Mutations in a nanobody designed against a bacterial DUF433 protein

A helical phenylalanine, followed closely by a glutamine, a tyrosine and a proline, marked the binding site on the target, a bacterial DUF433 domain-containing protein. The binder was a 122-residue nanobody. All structures, and all gains, losses and neutral effects described here, were computed rather than measured.

Target sequence: MSTVAQSHIRLDENRVAWIDDTRVKVIEIAVDKIAHGCSPEEMHFQYPHLSLAQIHAALTYYYDHQDEFDAEIARQLQDVKNLRAASQGTPLHNRLRSLGLIK

Starting nanobody: QVQLVESGGGSVQAGGSLRLSCAASGSISSIIAMGWYRQAPGKQRELVAAINGDGLSRYADFVKGRFTISRDNAKNTVYLQMNSLKPEDTAVYYCKAVVRDEELPFLTLYYWGQGTQVTVSS

Here is the predicted structure of the unmutated complex.
């Protein structure tokens, strides 16, 4: 008996998971599922260039690595929250904006 | 911030046609897809059609070739041409934009229009 392996998931040099060459990351599909409750069929409409097989592969990869993904999502959300709370209206925020380093 | 303005709804006899429009404004460069949903009284909101930035489109099975989604990039407007309308197409139709967050690219935000009523009488 042999294992049938069909992977639509690729890792880049920074270990970020992507769906084939579609420019869609696995974490984007994961967040759509977690935050919006999207079904694979709804995702299929939102990403017309993706197949259902690719969407299901992304969800499978997410659940196989769920603790890692959930931790990364939480970390990035906390970083944005901290950045917005700490930098709004300060001289540093204004300086960074004038240098084009932030919006 | 993305604002969506819908138009084109109304009443029509079965077999008739309507063209819905959804004009997008604001931070439109972050829009990755737009689409149409509908909701009939007592039912859940359901997907009708979607289109991405490259013009690729997808349709719900119940559309069966009767509706066509298209976009005008110069006007940042998405259209839904609805032909051969049936009484069961009666619903409020909502435009939706899926927008990638500027600071958290894995986070998408949904923006909805106010909805436009489509009524198809037999």
């Amino acid at each position: 008996m042999s294992t049938v392996a069909q992977s639509h998931i690729r890792l880049d040099e920074n270990r970020v998971a992507w769906i084939d060459d579609t420019r869609v990351k696995v974490i984007e599909i994961a967040v759509d599922k977690i935050a919006h409750g999207c079904s694979p069929e709804e995702m299929h409409f939102q990403y017309p260039h993706l197949s259902l097989a690719q969407i299901h592969a992304a969800l499978t990869y997410y659940y196989d690595h769920q603790d890692e993904f959930d931790a990364e999502i939480a970390r990035q959300l906390q970083d944005v929250k901290n950045l917005r709370a700490a930098s709004q209206g300060t001289p540093l925020h204004n300086r960074l904006r004038s240098l084009g380093l932030i919006k | 911030q993305v604002q969506l303005v819908e138009s084109g709804g109304g009443s029509v006899q079965a077999g008739g046609s309507l063209r819905l429009s959804c004009a997008a404004s604001g931070s439109i460069s972050s829009i990755i897809a737009m689409g149409w949903y509908r909701q009939a009284p007592g039912k859940q909101r359901e997907l009708v059609a979607a289109i991405n930035g490259d013009g690729l489109s997808r349709y719900a099975d119940f559309v069966k070739g009767r509706f066509t989604i298209s976009r005008d990039n110069a006007k940042n407007t998405v259209y839904l041409q609805m032909n051969s309308l049936k009484p069961e197409d009666t619903a409020v139709y909502y435009c939706k934009a899926v927008v990638r967050d500027e600071e958290l690219p894995f986070l998408t935000l949904y923006y909805w229009g106010q909805g436009t009523q489509v009524t198809v009488s037999s």

Residues were numbered sequentially along each chain, without an antibody numbering scheme. Initially, the nanobody's CDR2 lay over target F45 and P48, while CDR3 reached from target Q46 and H36 to the helices bearing E28 and V80. Each mutant was compared with the parent sequence, meaning the best nanobody so far.

The first mutant carried A to V at position 33 (CDR1) and D to V at position 54 (CDR2). A33 had grazed target Q46, and D54 had no stable contact. Modelled in complex, the mutant was seemingly a stronger binder, and it became the parent sequence. V33 packed against target F45 and Q46, and V54 against P48. The pose shifted, with binder N52 leaving P48 to hydrogen-bond to the F45 backbone. Better nonpolar coverage of these rings probably helped, although neither valine was tested alone.

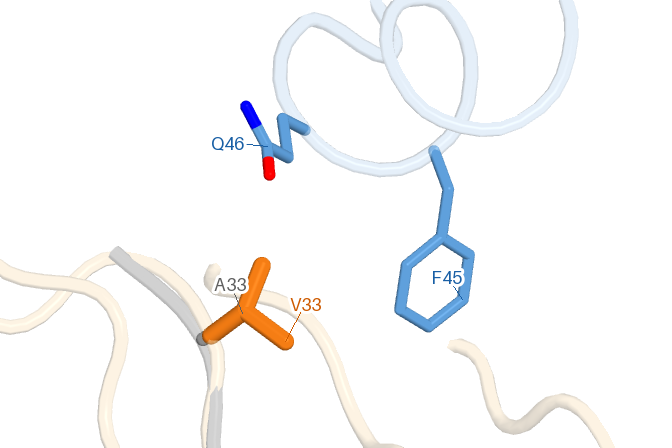
A to V at position 33 near target F45 and Q46, with the old binder laid onto the new pose (old side chain gray, new orange, target blue). In every panel, a dashed line is a polar contact in that particular model; the description keeps to bonds found in a majority of the models.

The next mutant combined D to E at position 101 with L to Y at position 109, both in CDR3. D101 had formed a salt bridge with target R84, and L109 had brushed H36. Predicted binding showed no change from the parent sequence, which was kept. Y109 remained peripheral and E101 held no steady contact, suggesting that the bridge was dispensable.

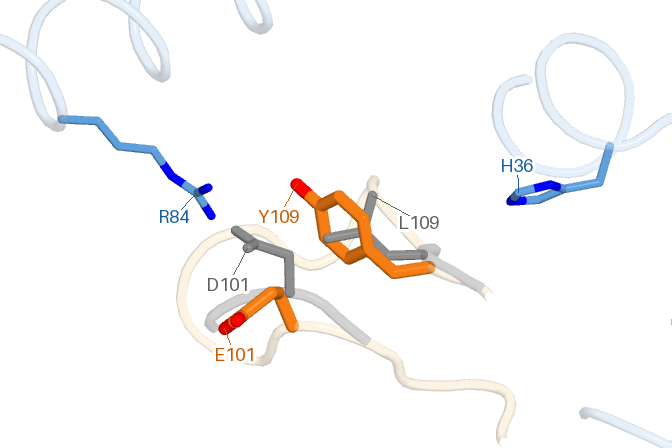
D to E at position 101 and L to Y at position 109, with target H36 and R84.

Also in CDR3, V to I at position 98 was paired with Y to M at position 110. V98 had lightly touched target Q46, and Y110 had rested on H36. The pair weakened the predicted interaction and was discarded. Both contacts persisted, so they did not explain the loss, though a flat ring may have suited the histidine better than flexible methionine.

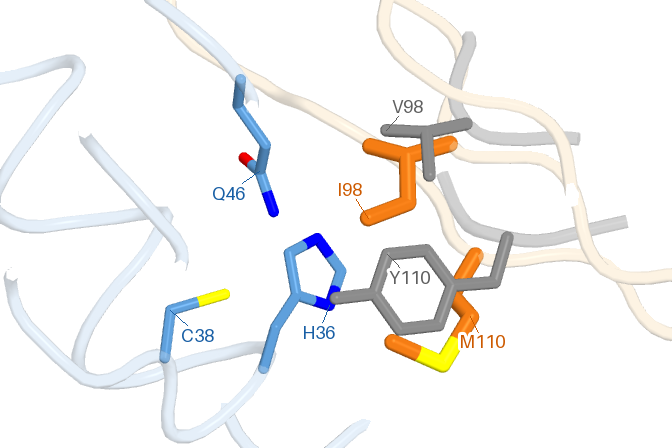
V to I at position 98 and Y to M at position 110, with target H36, C38 and Q46.

L to Q at position 104 accompanied P to R at position 105. In CDR3, L104 had packed against target Q76, L77 and V80, while P105 had skimmed E28. Computed affinity was essentially unchanged, and the parent sequence stayed. Q104 retained only V80, and R105 formed no salt bridge with E28. Position 104 apparently tolerated a polar residue.

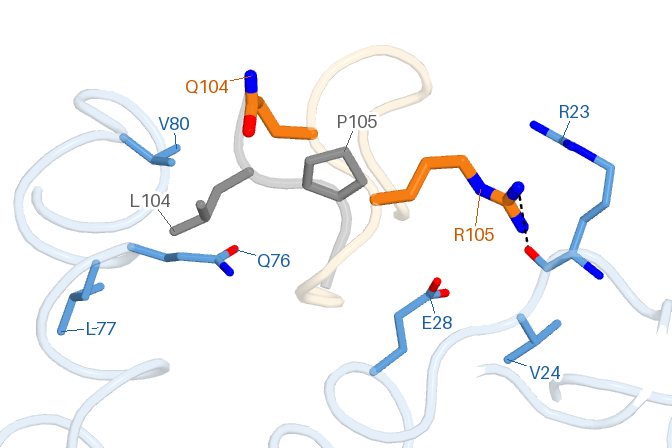
L to Q at position 104 and P to R at position 105, with target E28, Q76, L77 and V80.

R to L at position 58 replaced a CDR2 arginine lying against target F45. Placed in the parent sequence, it shifted predicted binding unfavorably and was dropped. Leucine still packed on F45, but perhaps lacked arginine's reach or its positive charge near target E41 and E42.

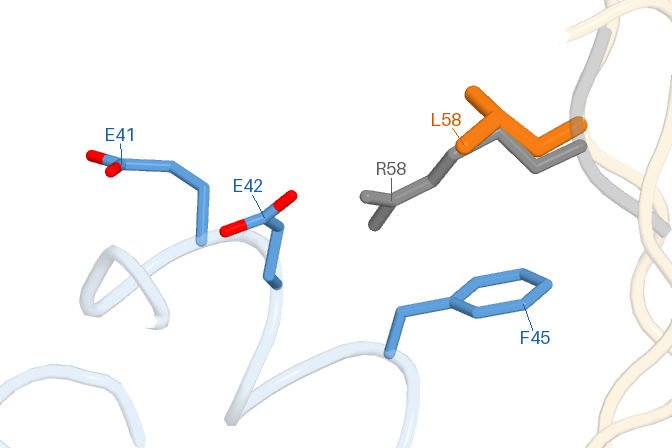
R to L at position 58, with target E41, E42 and F45.

I to L at position 32 altered a CDR1 residue that had just reached target Q46. In terms of predicted binding, this was an improvement, and it was carried forward. L32 lightly touched both Q46 and Y47. Moving the branch away from the backbone may have eased the fit, although the contacts changed little.

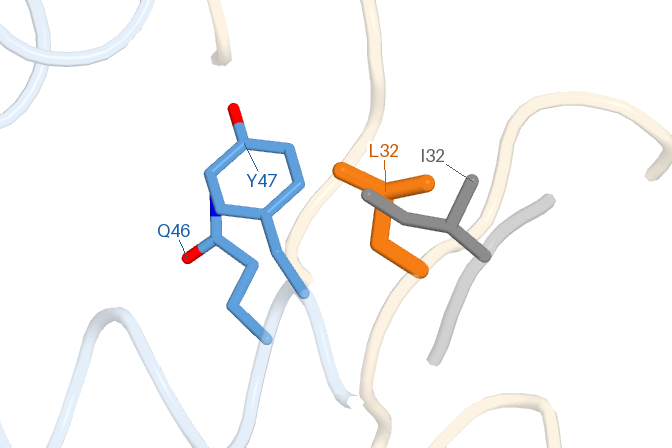
I to L at position 32, with target Q46 and Y47.

Another CDR3 mutant carried R to K at position 100 and L to R at position 104. R100 had formed a salt bridge with target E28, and L104 now packed only on V80. The modelled complex indicated a stronger binder, and both mutations were retained. K100 kept the bridge while also packing against and hydrogen-bonding to target Y47, and R104 stayed on V80. Lysine's slimmer tip plausibly fitted between the acid and the tyrosine, but its contribution was not isolated.

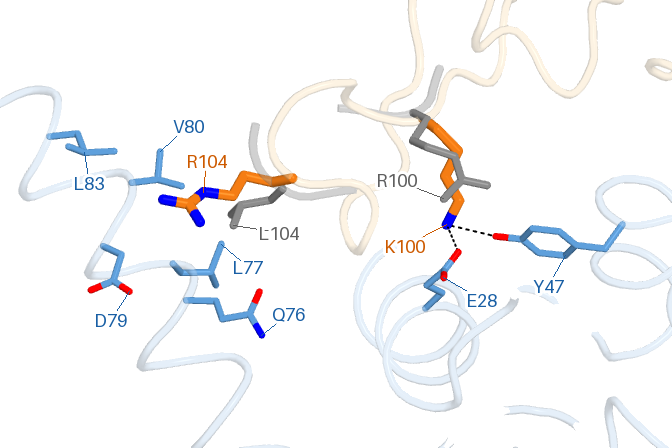
R to K at position 100 and L to R at position 104, with target E28, Y47 and V80.

V to A at position 99 shortened a CDR3 residue with no persistent target contact. Predicted binding improved on the parent sequence, and the mutation was adopted. A99 made no steady contact either, but binder L32 now packed against target Q46, suggesting an indirect effect on how the loops settled.

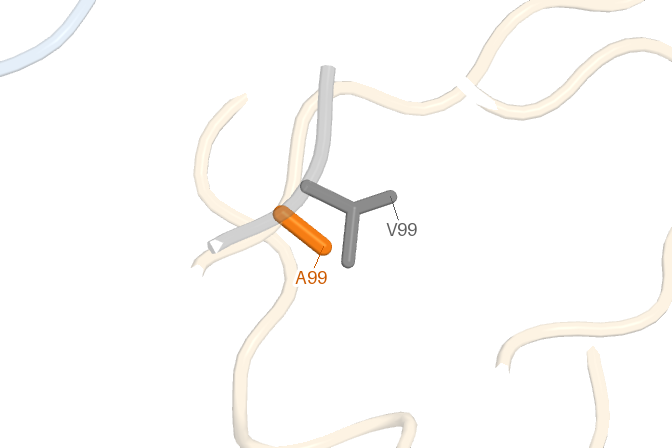
V to A at position 99, with no target residue close enough to be drawn.

L to I at position 32 was combined with P to V at position 105. L32 had packed on target Q46, and P105 had grazed E28. The combination weakened the computed interaction and was not kept. Both positions retained their contacts, but binder K100 stopped packing on target Y47. The decline agreed with the earlier preference for leucine, though V105 may have contributed.

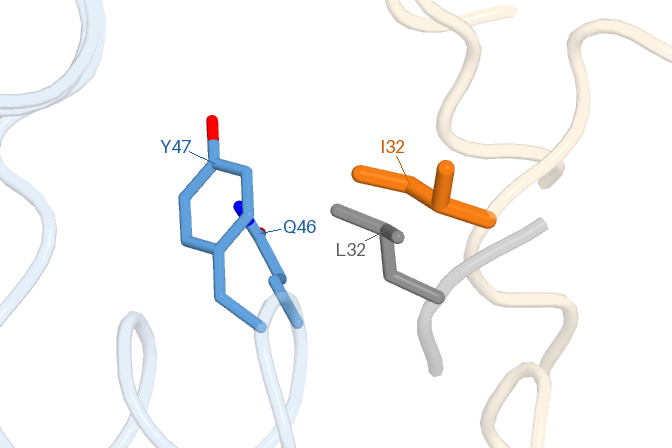
L to I at position 32, with target Q46 and Y47.

L to Q at position 32 came with N to R at position 52. L32 had rested against target Q46, while N52 had packed on F45 and hydrogen-bonded to its backbone. Predicted affinity was greatly reduced, and the mutant was rejected. No reliable pose emerged, so new contacts could not be assigned. A long arginine might have disrupted the close backbone bond, but either mutation could have been responsible.

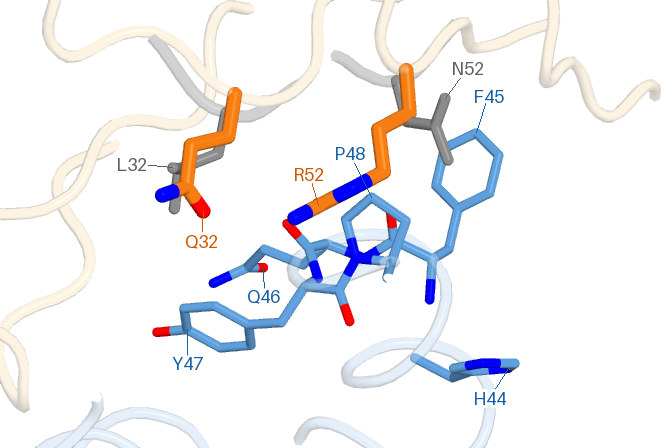
L to Q at position 32 and N to R at position 52, laid onto the earlier design's pose, with target F45, Q46 and Y47.

L to A at position 32 was paired with T to S at position 108 (CDR3). L32 had contacted target Q46, while T108 had hydrogen-bonded to target D32 and, through its backbone, to H36. Together they moved predicted binding unfavorably and were set aside. Alanine still met Q46, but S108 kept only the backbone bond, and binder K100 lost its packing on target Y47. Threonine's methyl group may have oriented its hydroxyl toward the aspartate.

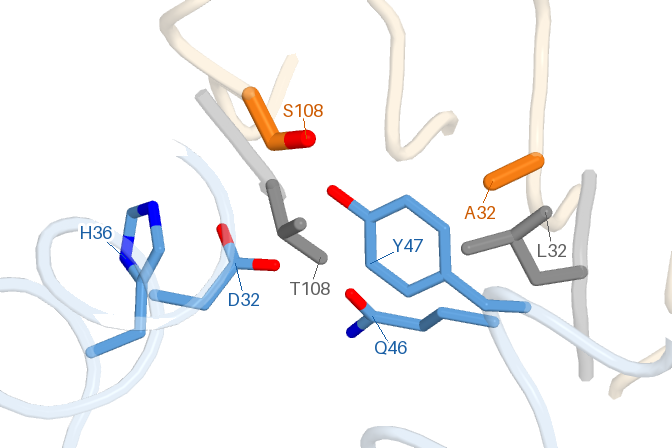
L to A at position 32 and T to S at position 108, with target D32, H36, Q46 and Y47.

L to F at position 32 put a ring where leucine had met target Q46. For predicted binding, this was a step backward, and leucine was kept. F32 also packed on Q46, leaving the cause unclear, though the ring may have been too bulky.

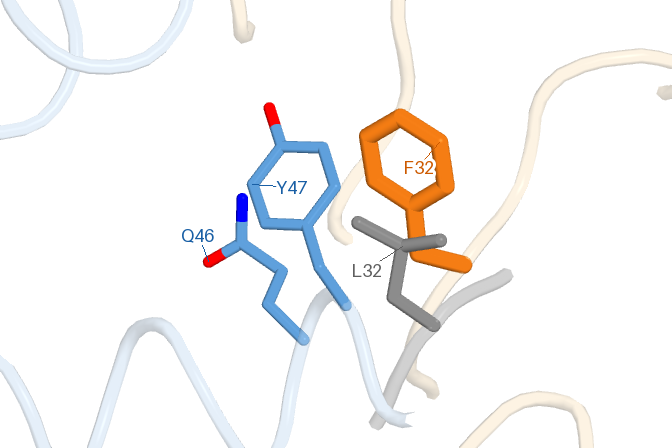
L to F at position 32, with target Q46 and Y47.

In CDR2, S to R at position 57 accompanied R to G at position 58. S57 had brushed target F45, and R58 had packed against it. As modelled, the mutant was seemingly a weaker binder and was discarded. Both new residues only grazed F45, so the neighboring arginine apparently could not substitute for R58.

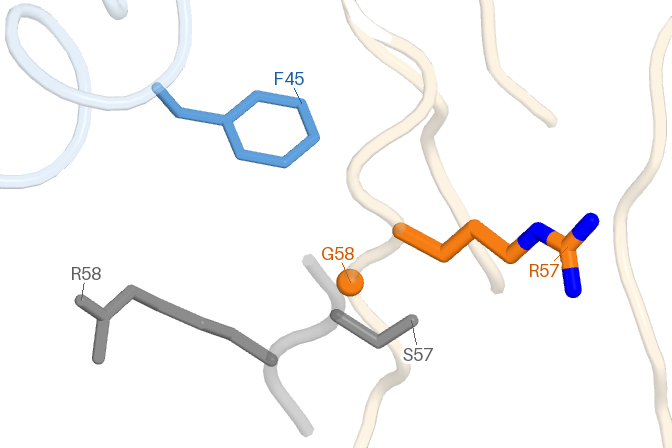
S to R at position 57 and R to G at position 58, with target F45.

F to W at position 106 was combined with T to F at position 108. In CDR3, F106 had packed against target V31, Q76 and L77, while T108 had hydrogen-bonded to D32 and H36. The prediction was a large regression, and the parent sequence stood. W106 added contacts with target I27 and E28 and a hydrogen bond to Q76. F108 packed on D32, H36 and Y47 without either of threonine's bonds, and binder L32 lost its packing on Q46. Extra bulk apparently did not compensate for the lost polar pairing.

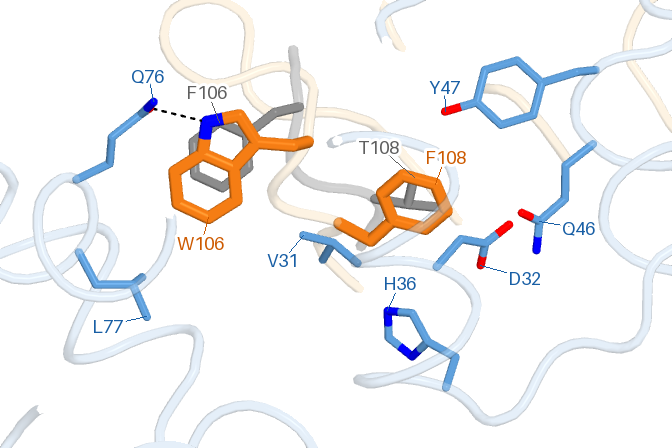
F to W at position 106 and T to F at position 108, with target V31, D32, H36, Q76 and L77.

L to V at position 32 shortened the side chain resting on target Q46. It weakened the predicted interaction and was dropped. V32 hardly reached Q46, and binder K100 lost its packing on target Y47, suggesting that leucine's shape helped seat this region.

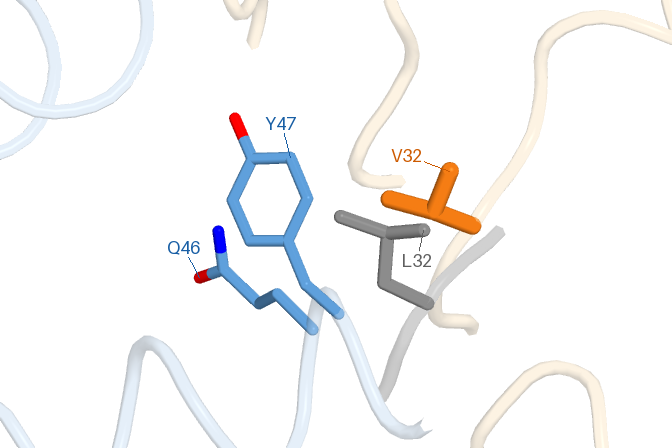
L to V at position 32, with target Q46 and Y47.

I to L at position 51 (CDR2) was paired with K to R at position 100. I51 had skimmed target F45, while K100 had engaged E28 and Y47. Computed affinity fell sharply, and neither mutation was kept. L51 remained peripheral, and R100 preserved the salt bridge but lost Y47. This again pointed toward lysine, although L51 could have disturbed CDR2.

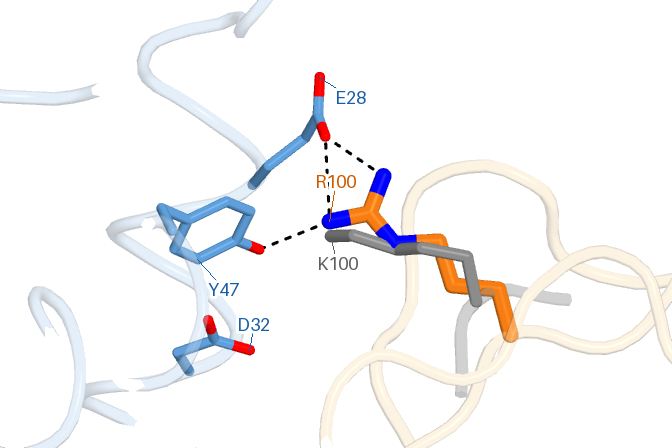
K to R at position 100, with target E28, D32 and Y47.

The best design therefore carried L32, V33, V54, A99, K100 and R104. It was predicted to bind far better than the starting nanobody, with a confidently modelled interface.

Final nanobody: QVQLVESGGGSVQAGGSLRLSCAASGSISSILVMGWYRQAPGKQRELVAAINGVGLSRYADFVKGRFTISRDNAKNTVYLQMNSLKPEDTAVYYCKAVAKDEERPFLTLYYWGQGTQVTVSS

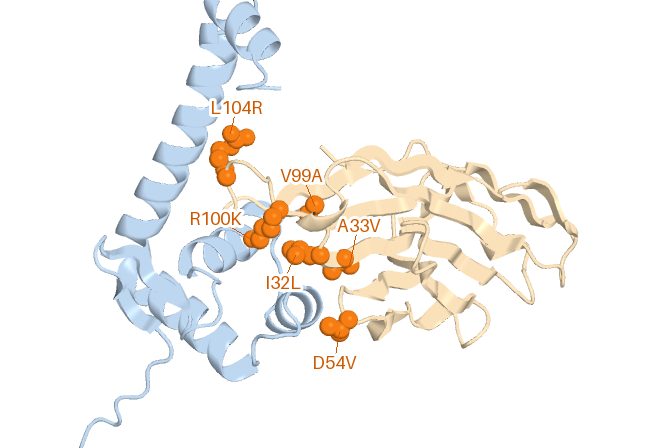
The final complex, with the target pale blue, the binder pale orange and side chains differing from the start as orange spheres.

Overall, the predictions favored close coverage of target F45, Q46 and P48, supplied by leucine at binder position 32, valines at 33 and 54, asparagine at 52 and arginine at 58. In CDR3, they favored a small residue at 99, lysine at 100 to engage target E28 and Y47, and threonine at 108 to hydrogen-bond with D32 and H36. Binder F106 covered target V31, Q76 and L77, and Y110 covered H36, while position 104 tolerated polar side chains. Many of these preferences rested on paired mutations and remained tentative. The predictions argued against smaller, β-branched or aromatic residues at 32, removing the arginine at 58, and trading the hydrogen bonds at 108 for bulk.